# Mutating a minibinder against an Acidisoma DUF2384 protein

A tryptophan, one of a pair set a helical turn apart, marks the binding site on this DUF2384 domain-containing protein from Acidisoma. The binder is an 80-residue helical miniprotein.

Target: MTVASPMFQLADVQQPFIYDEPGFDGGSVADFVALYRAAPLDRIALIKQGLPAADAKAILDDLGIEQGFGLKALNLSVATVNKKAKLGERLSADESERVIGLGKLIGQLEVMIADSGDGSDFDALAWMGRWLATPVPALGHLRPADLIGTMEGQAMVSTLLAQIHSGTYA

Starting binder: SSEVEKIEKQAREQLKEFVEKIKNGTFTKSDKIELKLLLGQNPSLKQEIVNLSPEVLKEYDFDPSVIEQLRKEGIISKRQ

Predicted structure:
């Protein structure tokens, strides 16, 4: 299952996010890498616009994790997100920041795999979904799911991914 | 705690499996990524390998070819 391209809408930024190529299959992998590599102002514009609530649910489906678990890990109300998705509404900026931040973490992982030179057979989304629920010794045995509900916690997870990337190839 | 010890034991068992794959020539591209992720999540184990601790050398039979492979793949850094 693929997350559709429209979940990242940056029409209002000065330097548009490269998202609109004809024939793009809507693969969430390419969208997440582009999100990770985007300029901070582009991500800020997306956060302020608000992410469609349905896109948040689609990201969690792509990770293969249970919706209630994923939404609670992001410190989002399951009932509120489901209602907004049904009504075609957008998340608030506050809610969107955490979901977009998760997308950025996924993109970070995908870039790391690509930089290792042969990640084409590695399923980054499935790995990330399982990893979110796994106690991690480098995080003091917290799960990433215990951390991604705050931007401080997401920064800790991002730092770990960066350390994994740099620690084996200086 | 016993849960912490279990997680650490599992990490060591997974490392042994990767070392055997390296030795017998079945180490895949996906295995490389998974081993990097394993060691990055388990800093104590990673440090033992980087320091070439006697327990690790004996337990995993780290001969020069395995050590060289790990360095070539960027899984461990050059000697300290």
């Amino acid at each position: 299952m693929t997350v559709a391209s429209p979940m990242f809408q940056l029409a209002d930024v000065q330097q548009p996010f490269i998202y609109d190529e004809p024939g793009f299959d809507g693969g969430s992998v390419a969208d997440f890498v582009a999100l990770y590599r985007a300029a901070p102002l582009d991500r800020i514009a997306l956060i302020k616009q608000g992410l469609p609530a349905a896109d948040a649910k689609a990201i969690l489906d792509d990770l293969g994790i249970e919706q209630g678990f994923g939404l609670k890990a992001l410190n989002l109300s399951v009932a509120t997100v489901n209602k907004k998705a049904k009504l075609g509404e957008r998340l608030s900026a506050d809610e969107s920041e955490r979901v977009i931040g998760l997308g950025k973490l996924i993109g970070q992982l995908e870039v790391m795999i690509a930089d290792s030179g042969d990640g084409s057979d590695f399923d980054a989304l499935a790995w990330m979904g399982r990893w979110l629920a796994t106690p991690v010794p480098a995080l003091g045995h917290l799960r990433p799911a215990d951390l991604i509900g705050t931007m401080e916690g997401q920064a800790m997870v991002s730092t770990l991914l960066a350390q994994i990337h740099s620690g084996t190839y200086a | 705690s016993s849960e912490v010890e279990k997680i650490e034991k599992q990490a060591r068992e997974q490392l042994k499996e990767f070392v055997e794959k390296i030795k017998n020539g079945t180490f895949t591209k996906s295995d490389k990524i998974e081993l990097k992720l394993l060691l990055g999540q388990n800093p104590s184990l990673k440090q033992e390998i980087v320091n070439l601790s006697p327990e690790v050398l004996k337990e995993y039979d780290f001969d020069p070819s395995v050590i060289e492979q790990l360095r070539k793949e960027g899984i461990i850094s050059k000697r300290q």

All structures and outcomes here are computed by a prediction model, with nothing measured in an assay. Each mutant is built on and compared with the best design so far, the incumbent. Mutated residues are always the binder's, and the partners named for them are the target's.

## Gln41Phe

Gln41, on helix 2, hydrogen-bonds to Trp131 and rests against it and Val136. With Gln41Phe, predicted binding appears essentially unaffected, so Gln stays. The ring keeps a backbone hydrogen bond to Ala138 and adds Trp127, Leu160 and Ile164, perhaps just offsetting the lost side-chain bond.

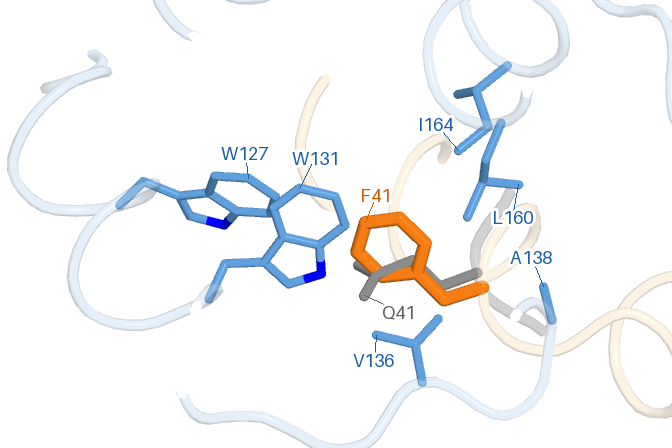
Gln41Phe near Trp127, Trp131 and Val136, with the old side chain gray, the new one orange and target residues blue. These views use one predicted model apiece and draw its polar contacts as dashes; only those that persist from model to model count as bonds in the text.

## Leu37Phe

Leu37, also on helix 2, touches Phe122, Trp127 and Ile164. The Leu37Phe variant is predicted to bind better and becomes the incumbent. The ring trades Phe122 for Leu109, Met112 and Ile113, probably filling this hydrophobic pocket more fully. Binder Lys32 also gains a salt bridge to Asp118.

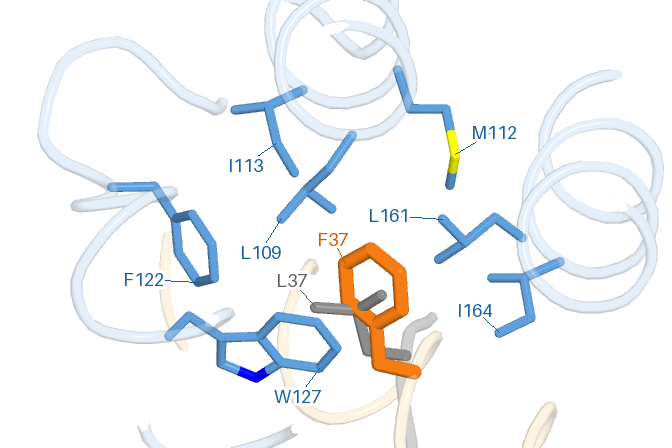
Leu37Phe among Leu109, Met112, Ile113, Trp127 and Ile164.

## Phe37His

Phe37 sits against Leu109, Met112, Ile113, Trp127 and Ile164. On trying His, modelled binding drops sharply, and Phe stays. The model cannot place this binder reliably. Burying a smaller, polar ring among greasy side chains is probably costly.

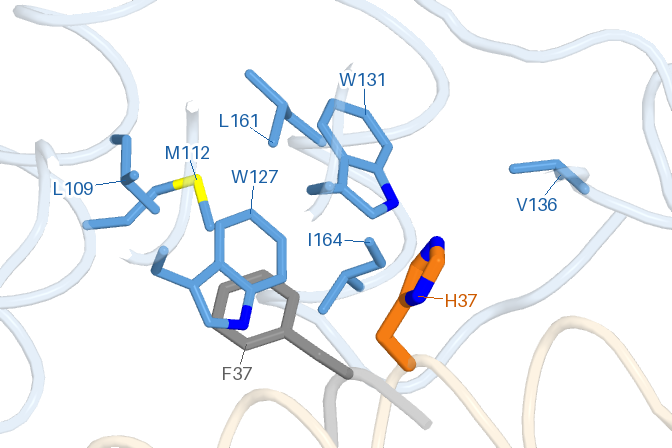
Phe37His with Leu109, Met112, Trp127 and Trp131.

## Lys29Glu, Lys32Arg and Lys36Pro

Along helix 2, Lys29 touches Asp118, Lys32 forms a salt bridge with it, and Lys36 meets Ile164. With all three mutations, predicted binding appears greatly diminished, and none is kept. No dependable complex emerges. Glu could repel Asp118 and proline could disrupt the helix, but the effects cannot be separated.

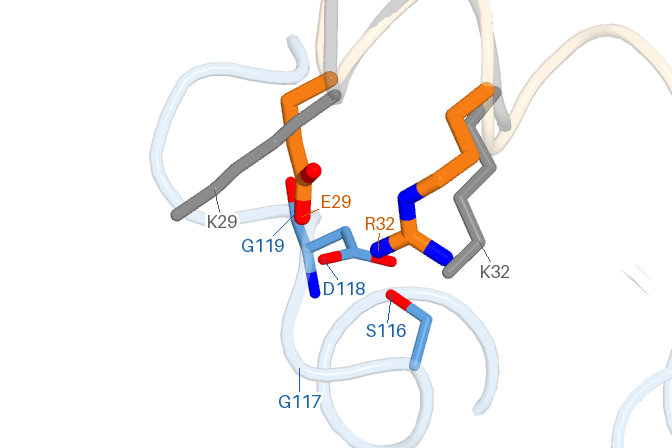
Lys29Glu and Lys32Arg beside Ser116 through Gly119, with the mutant laid onto the earlier design's pose.

## Phe37Trp

Phe37 still occupies the pocket between Leu109, Met112 and Trp127. The Phe37Trp variant is predicted to bind worse and is dropped. The indole reaches Leu161 but loses Ile113, suggesting that it is too bulky or awkwardly shaped to sit as well.

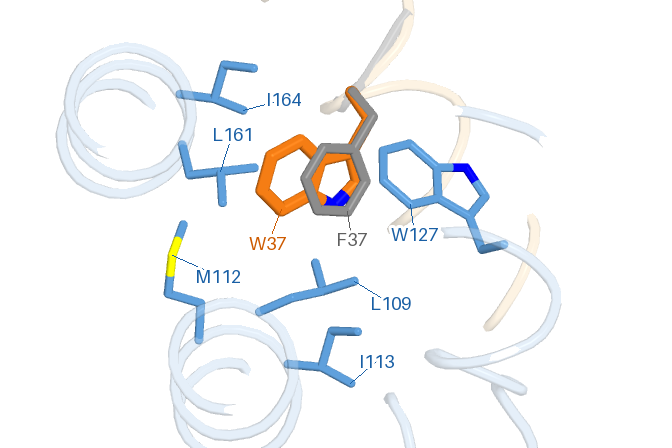
Phe37Trp among Leu109, Met112, Ile113, Trp127 and Leu161.

## Val4Ile, Lys29Phe and Lys46Arg

Val4 on helix 1 touches His141, Lys29 touches Asp118, and Lys46 on helix 3 has no consistent partner. On trying this trio, modelled binding rises substantially, making it the incumbent.

Phe29 spreads over Ile113, Phe122 and the stretch from Ser116 to Gly119, where glycines plausibly let a flat ring lie close. Arg46 meets Tyr169, while Ile4 only grazes His141. Binder Lys32 now hydrogen-bonds to the Ser116 backbone, and Phe37 adds Trp131 and Leu161. This mutant alone cannot apportion the credit.

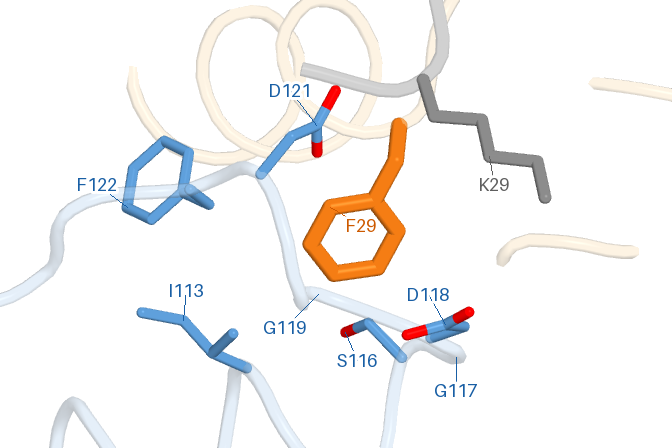
Lys29Phe beside Ile113, Ser116 through Gly119, and Phe122.

## Phe29Lys

This reverts only Phe29, the ring covering Ile113, Phe122 and the glycine-rich loop. With Lys back, predicted binding appears diminished, so Phe stays. Lys reaches only Asp118, and the Lys32 bond to Ser116 and the Phe37 contact with Trp131 disappear. Phe29 therefore seems to supply at least part of the trio's gain.

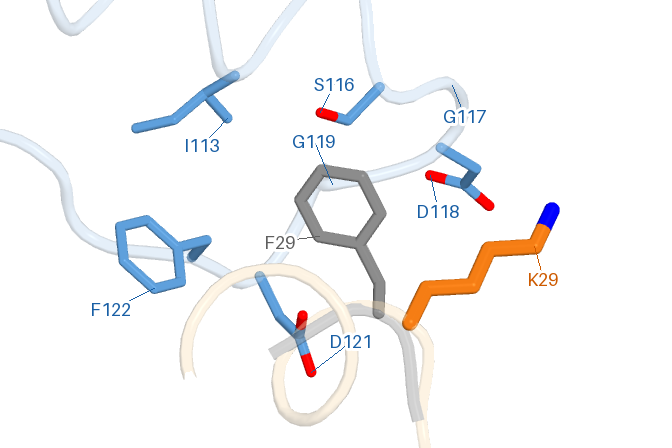
Phe29Lys beside Ile113, Asp118 and Phe122.

## Glu34Trp

Glu34, on helix 2, hydrogen-bonds to Trp127. The Glu34Trp variant is predicted to bind far worse and is discarded. The indole touches Phe122 and Trp127 without that bond, while Phe29 loses Phe122 and Phe37 loses Trp131. Its bulk may unseat both binder rings.

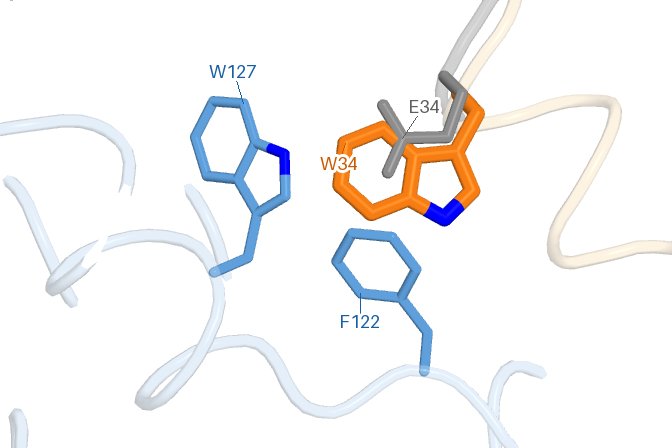
Glu34Trp next to Phe122 and Trp127.

## Phe37Tyr

Phe37 now contacts Leu109, Met112, Trp127, Trp131, Leu161 and Ile164. On trying Tyr, modelled binding falls steeply, and Phe stays. Tyr hydrogen-bonds to Trp131 but loses Leu109, Met112 and Leu161. The hydroxyl likely keeps the ring out of the pocket's nonpolar interior.

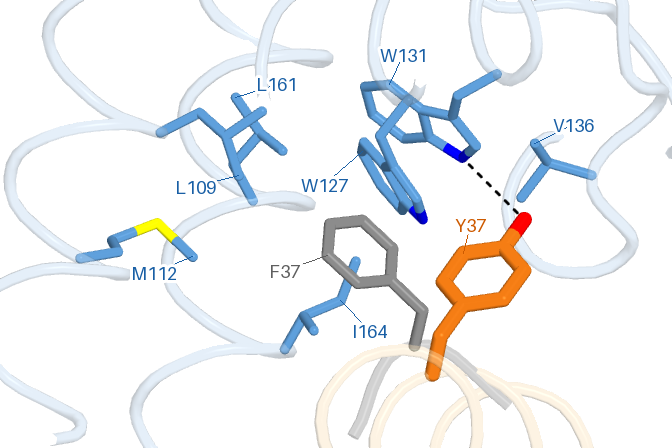
Phe37Tyr with Leu109, Met112, Trp131 and Leu161.

## Gly40Val

Gly40, on helix 2, hydrogen-bonds to Tyr169 through its backbone. With Gly40Val, predicted binding appears much diminished, so Gly stays. Val touches Leu160, Gln163, Ile164 and Tyr169, but the bond is gone, Phe37 loses Trp131 and binder Pro43 loses Pro137. The branched side chain probably props the helix away from the target.

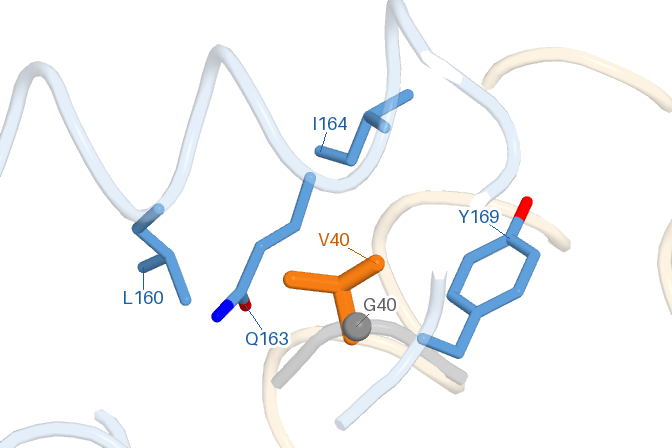
Gly40Val facing Leu160, Gln163, Ile164 and Tyr169.

## Lys32Ser

Lys32 hydrogen-bonds to the Ser116 backbone. The Lys32Ser variant is predicted to bind about as well, leaving the incumbent in place. Ser has no lasting partner and Phe29 loses Phe122, so neither that contact nor the bond seems essential.

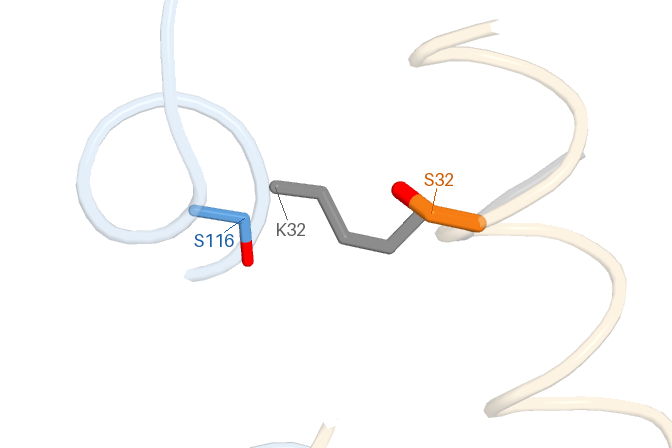
Lys32Ser near Ser116.

## Val19Ala

Val19, on helix 1, makes no regular contact with the target. On trying Ala, modelled binding rises, and this mutant becomes the incumbent. Ala19 also stays clear of the target, although binder Ile75 gains Tyr169. A shift within the binder is possible, but the contacts do not really explain the gain.

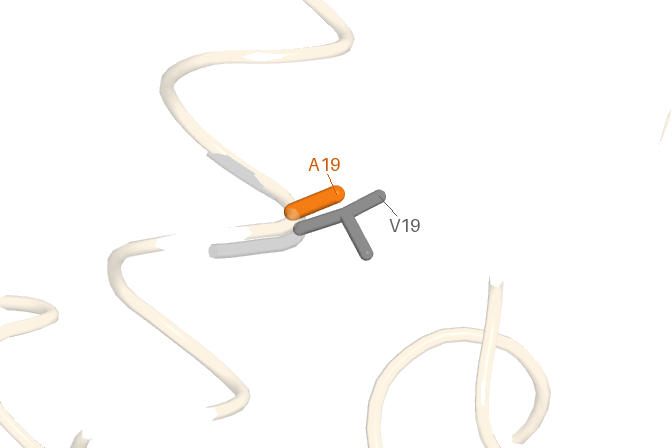
Val19Ala, with no target residue close enough to draw.

## Gly40Val, Gln41Gly and Phe62Val

Gly40 now skims Ala138, Leu160, Ile164 and Tyr169. Gln41 holds Trp131 and Val136, and Phe62 lies in a loop with no steady partner. With these mutations, predicted binding appears greatly diminished, and none is kept. Val40 meets Leu160, Gln163 and Ile164, Gly41 retains only the backbone bond to Ala138, and Val62 remains unengaged. Val40 is a suspect given its earlier result, though the others may contribute.

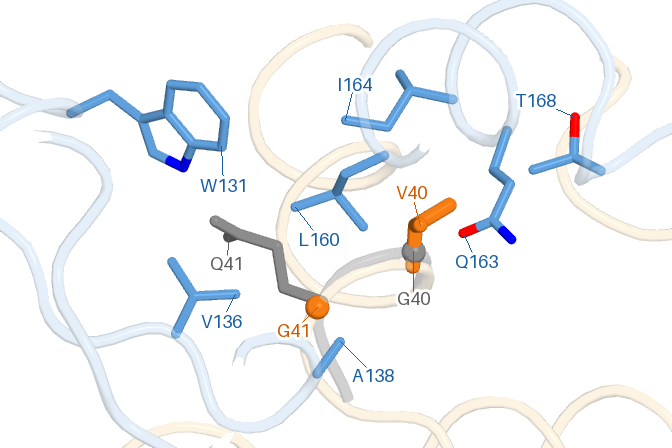
Gly40Val and Gln41Gly near Trp131, Ala138, Leu160 and Ile164.

## Gly40Val on the Ala19 background

Here only Gly40 changes, at its light contact with Ala138, Leu160, Ile164 and Tyr169. The variant is predicted to bind far worse and is dropped. Val again meets Leu160, Gln163, Ile164 and Tyr169, while Phe37 loses Trp131 and Pro43 loses Pro137. Crowding here seems sufficient for a loss like the triple mutant's.

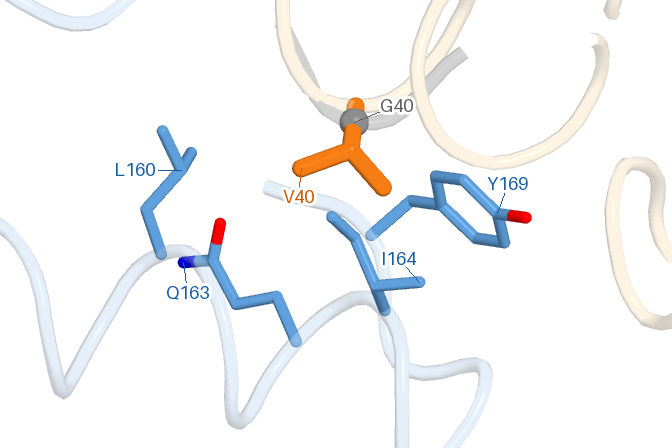
Gly40Val beside Leu160, Gln163, Ile164 and Tyr169.

## Lys32Arg

Lys32 lies against Ser116 and bonds to its backbone. On trying Arg, modelled binding holds steady, and Lys stays. Arg reproduces both interactions, as suits another long hydrogen-bond donor. Together with the Ser result, this suggests a tolerant position.

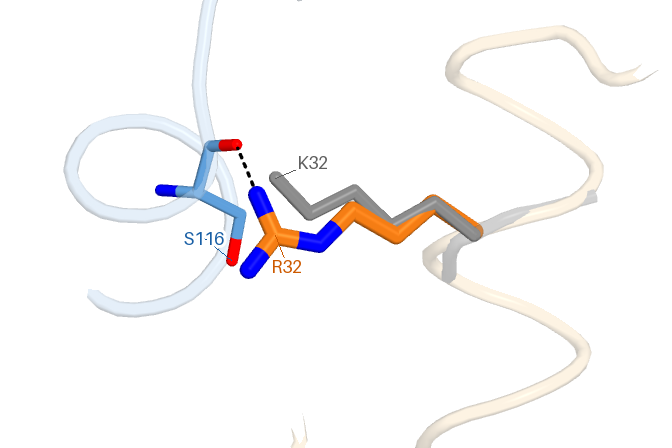
Lys32Arg next to Ser116.

## Ile33Phe, Glu73Phe and Ile75Leu

Ile33 on helix 2 touches Ile113 and Phe122, Glu73 on helix 5 brushes Gly167, and loop residue Ile75 contacts Tyr169. With these mutations, predicted binding appears diminished, and none is kept. Phe33 adds Met112, Phe73 still only brushes Gly167, and Leu75 eases off Tyr169. Crowding at 33 or looser packing at 75 could be responsible, but neither is isolated.

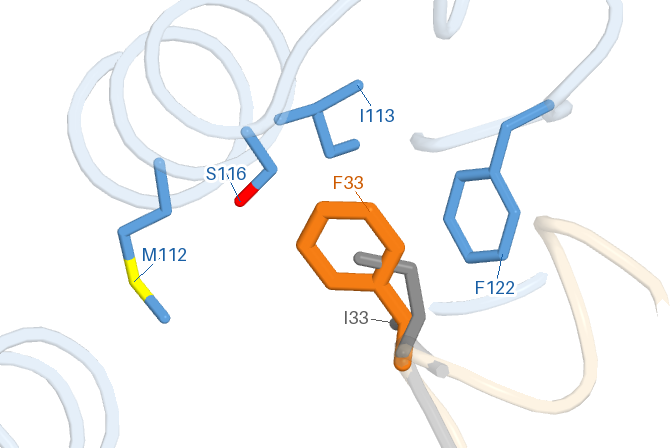
Ile33Phe among Met112, Ile113, Ser116 and Phe122.

## Phe29Lys, Gln41Asp and Arg46Lys

Phe29 covers the Ser116 to Gly119 stretch, Gln41 bonds to Trp131, and Arg46 meets Tyr169. This variant is predicted to bind worse and is discarded. Asp41 and Lys46 preserve their predecessors' contacts, whereas Lys29 reaches only Asp118. The pattern resembles Phe29Lys alone, making the missing ring the likeliest cause.

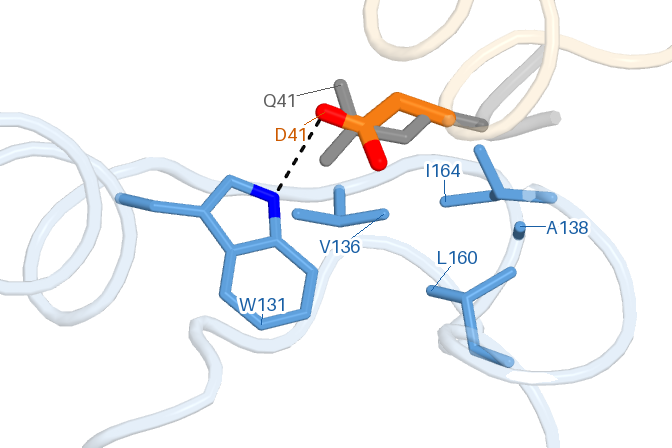
Gln41Asp near Trp131, Val136 and Ala138.

## What this target wants

The best design overall carries Val4Ile, Val19Ala, Lys29Phe, Leu37Phe and Lys46Arg. It is predicted to bind far better than the start, with a confidently modelled interface.

Final binder: SSEIEKIEKQAREQLKEFAEKIKNGTFTFSDKIELKFLLGQNPSLRQEIVNLSPEVLKEYDFDPSVIEQLRKEGIISKRQ

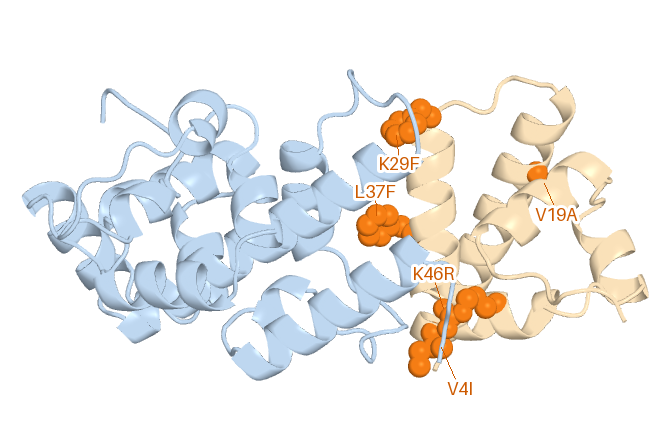
The final complex, with the target pale blue, the binder pale orange and side chains that differ from the start as orange spheres.

The predictions favor an interface carried by binder helix 2, with Phe37 in the hydrophobic pocket beside target Trp127 and Phe29 across the glycine-rich loop. Between them, Ile33 meets Ile113 and Phe122, and Glu34 lies against Trp127. Gly40 appears to allow a close approach, while position 41 keeps its backbone bond to Ala138 and accepts Gln or Phe. Position 32 tolerates Lys, Arg or Ser. Ala19 helps for unclear reasons, and Ile4 and Arg46 have no separately established benefit.

The predictions argue against polar or oversized rings at 37, Lys at 29, Trp at 34 and Val at 40. Added hydrophobic bulk seems to pay only where the target has room for it.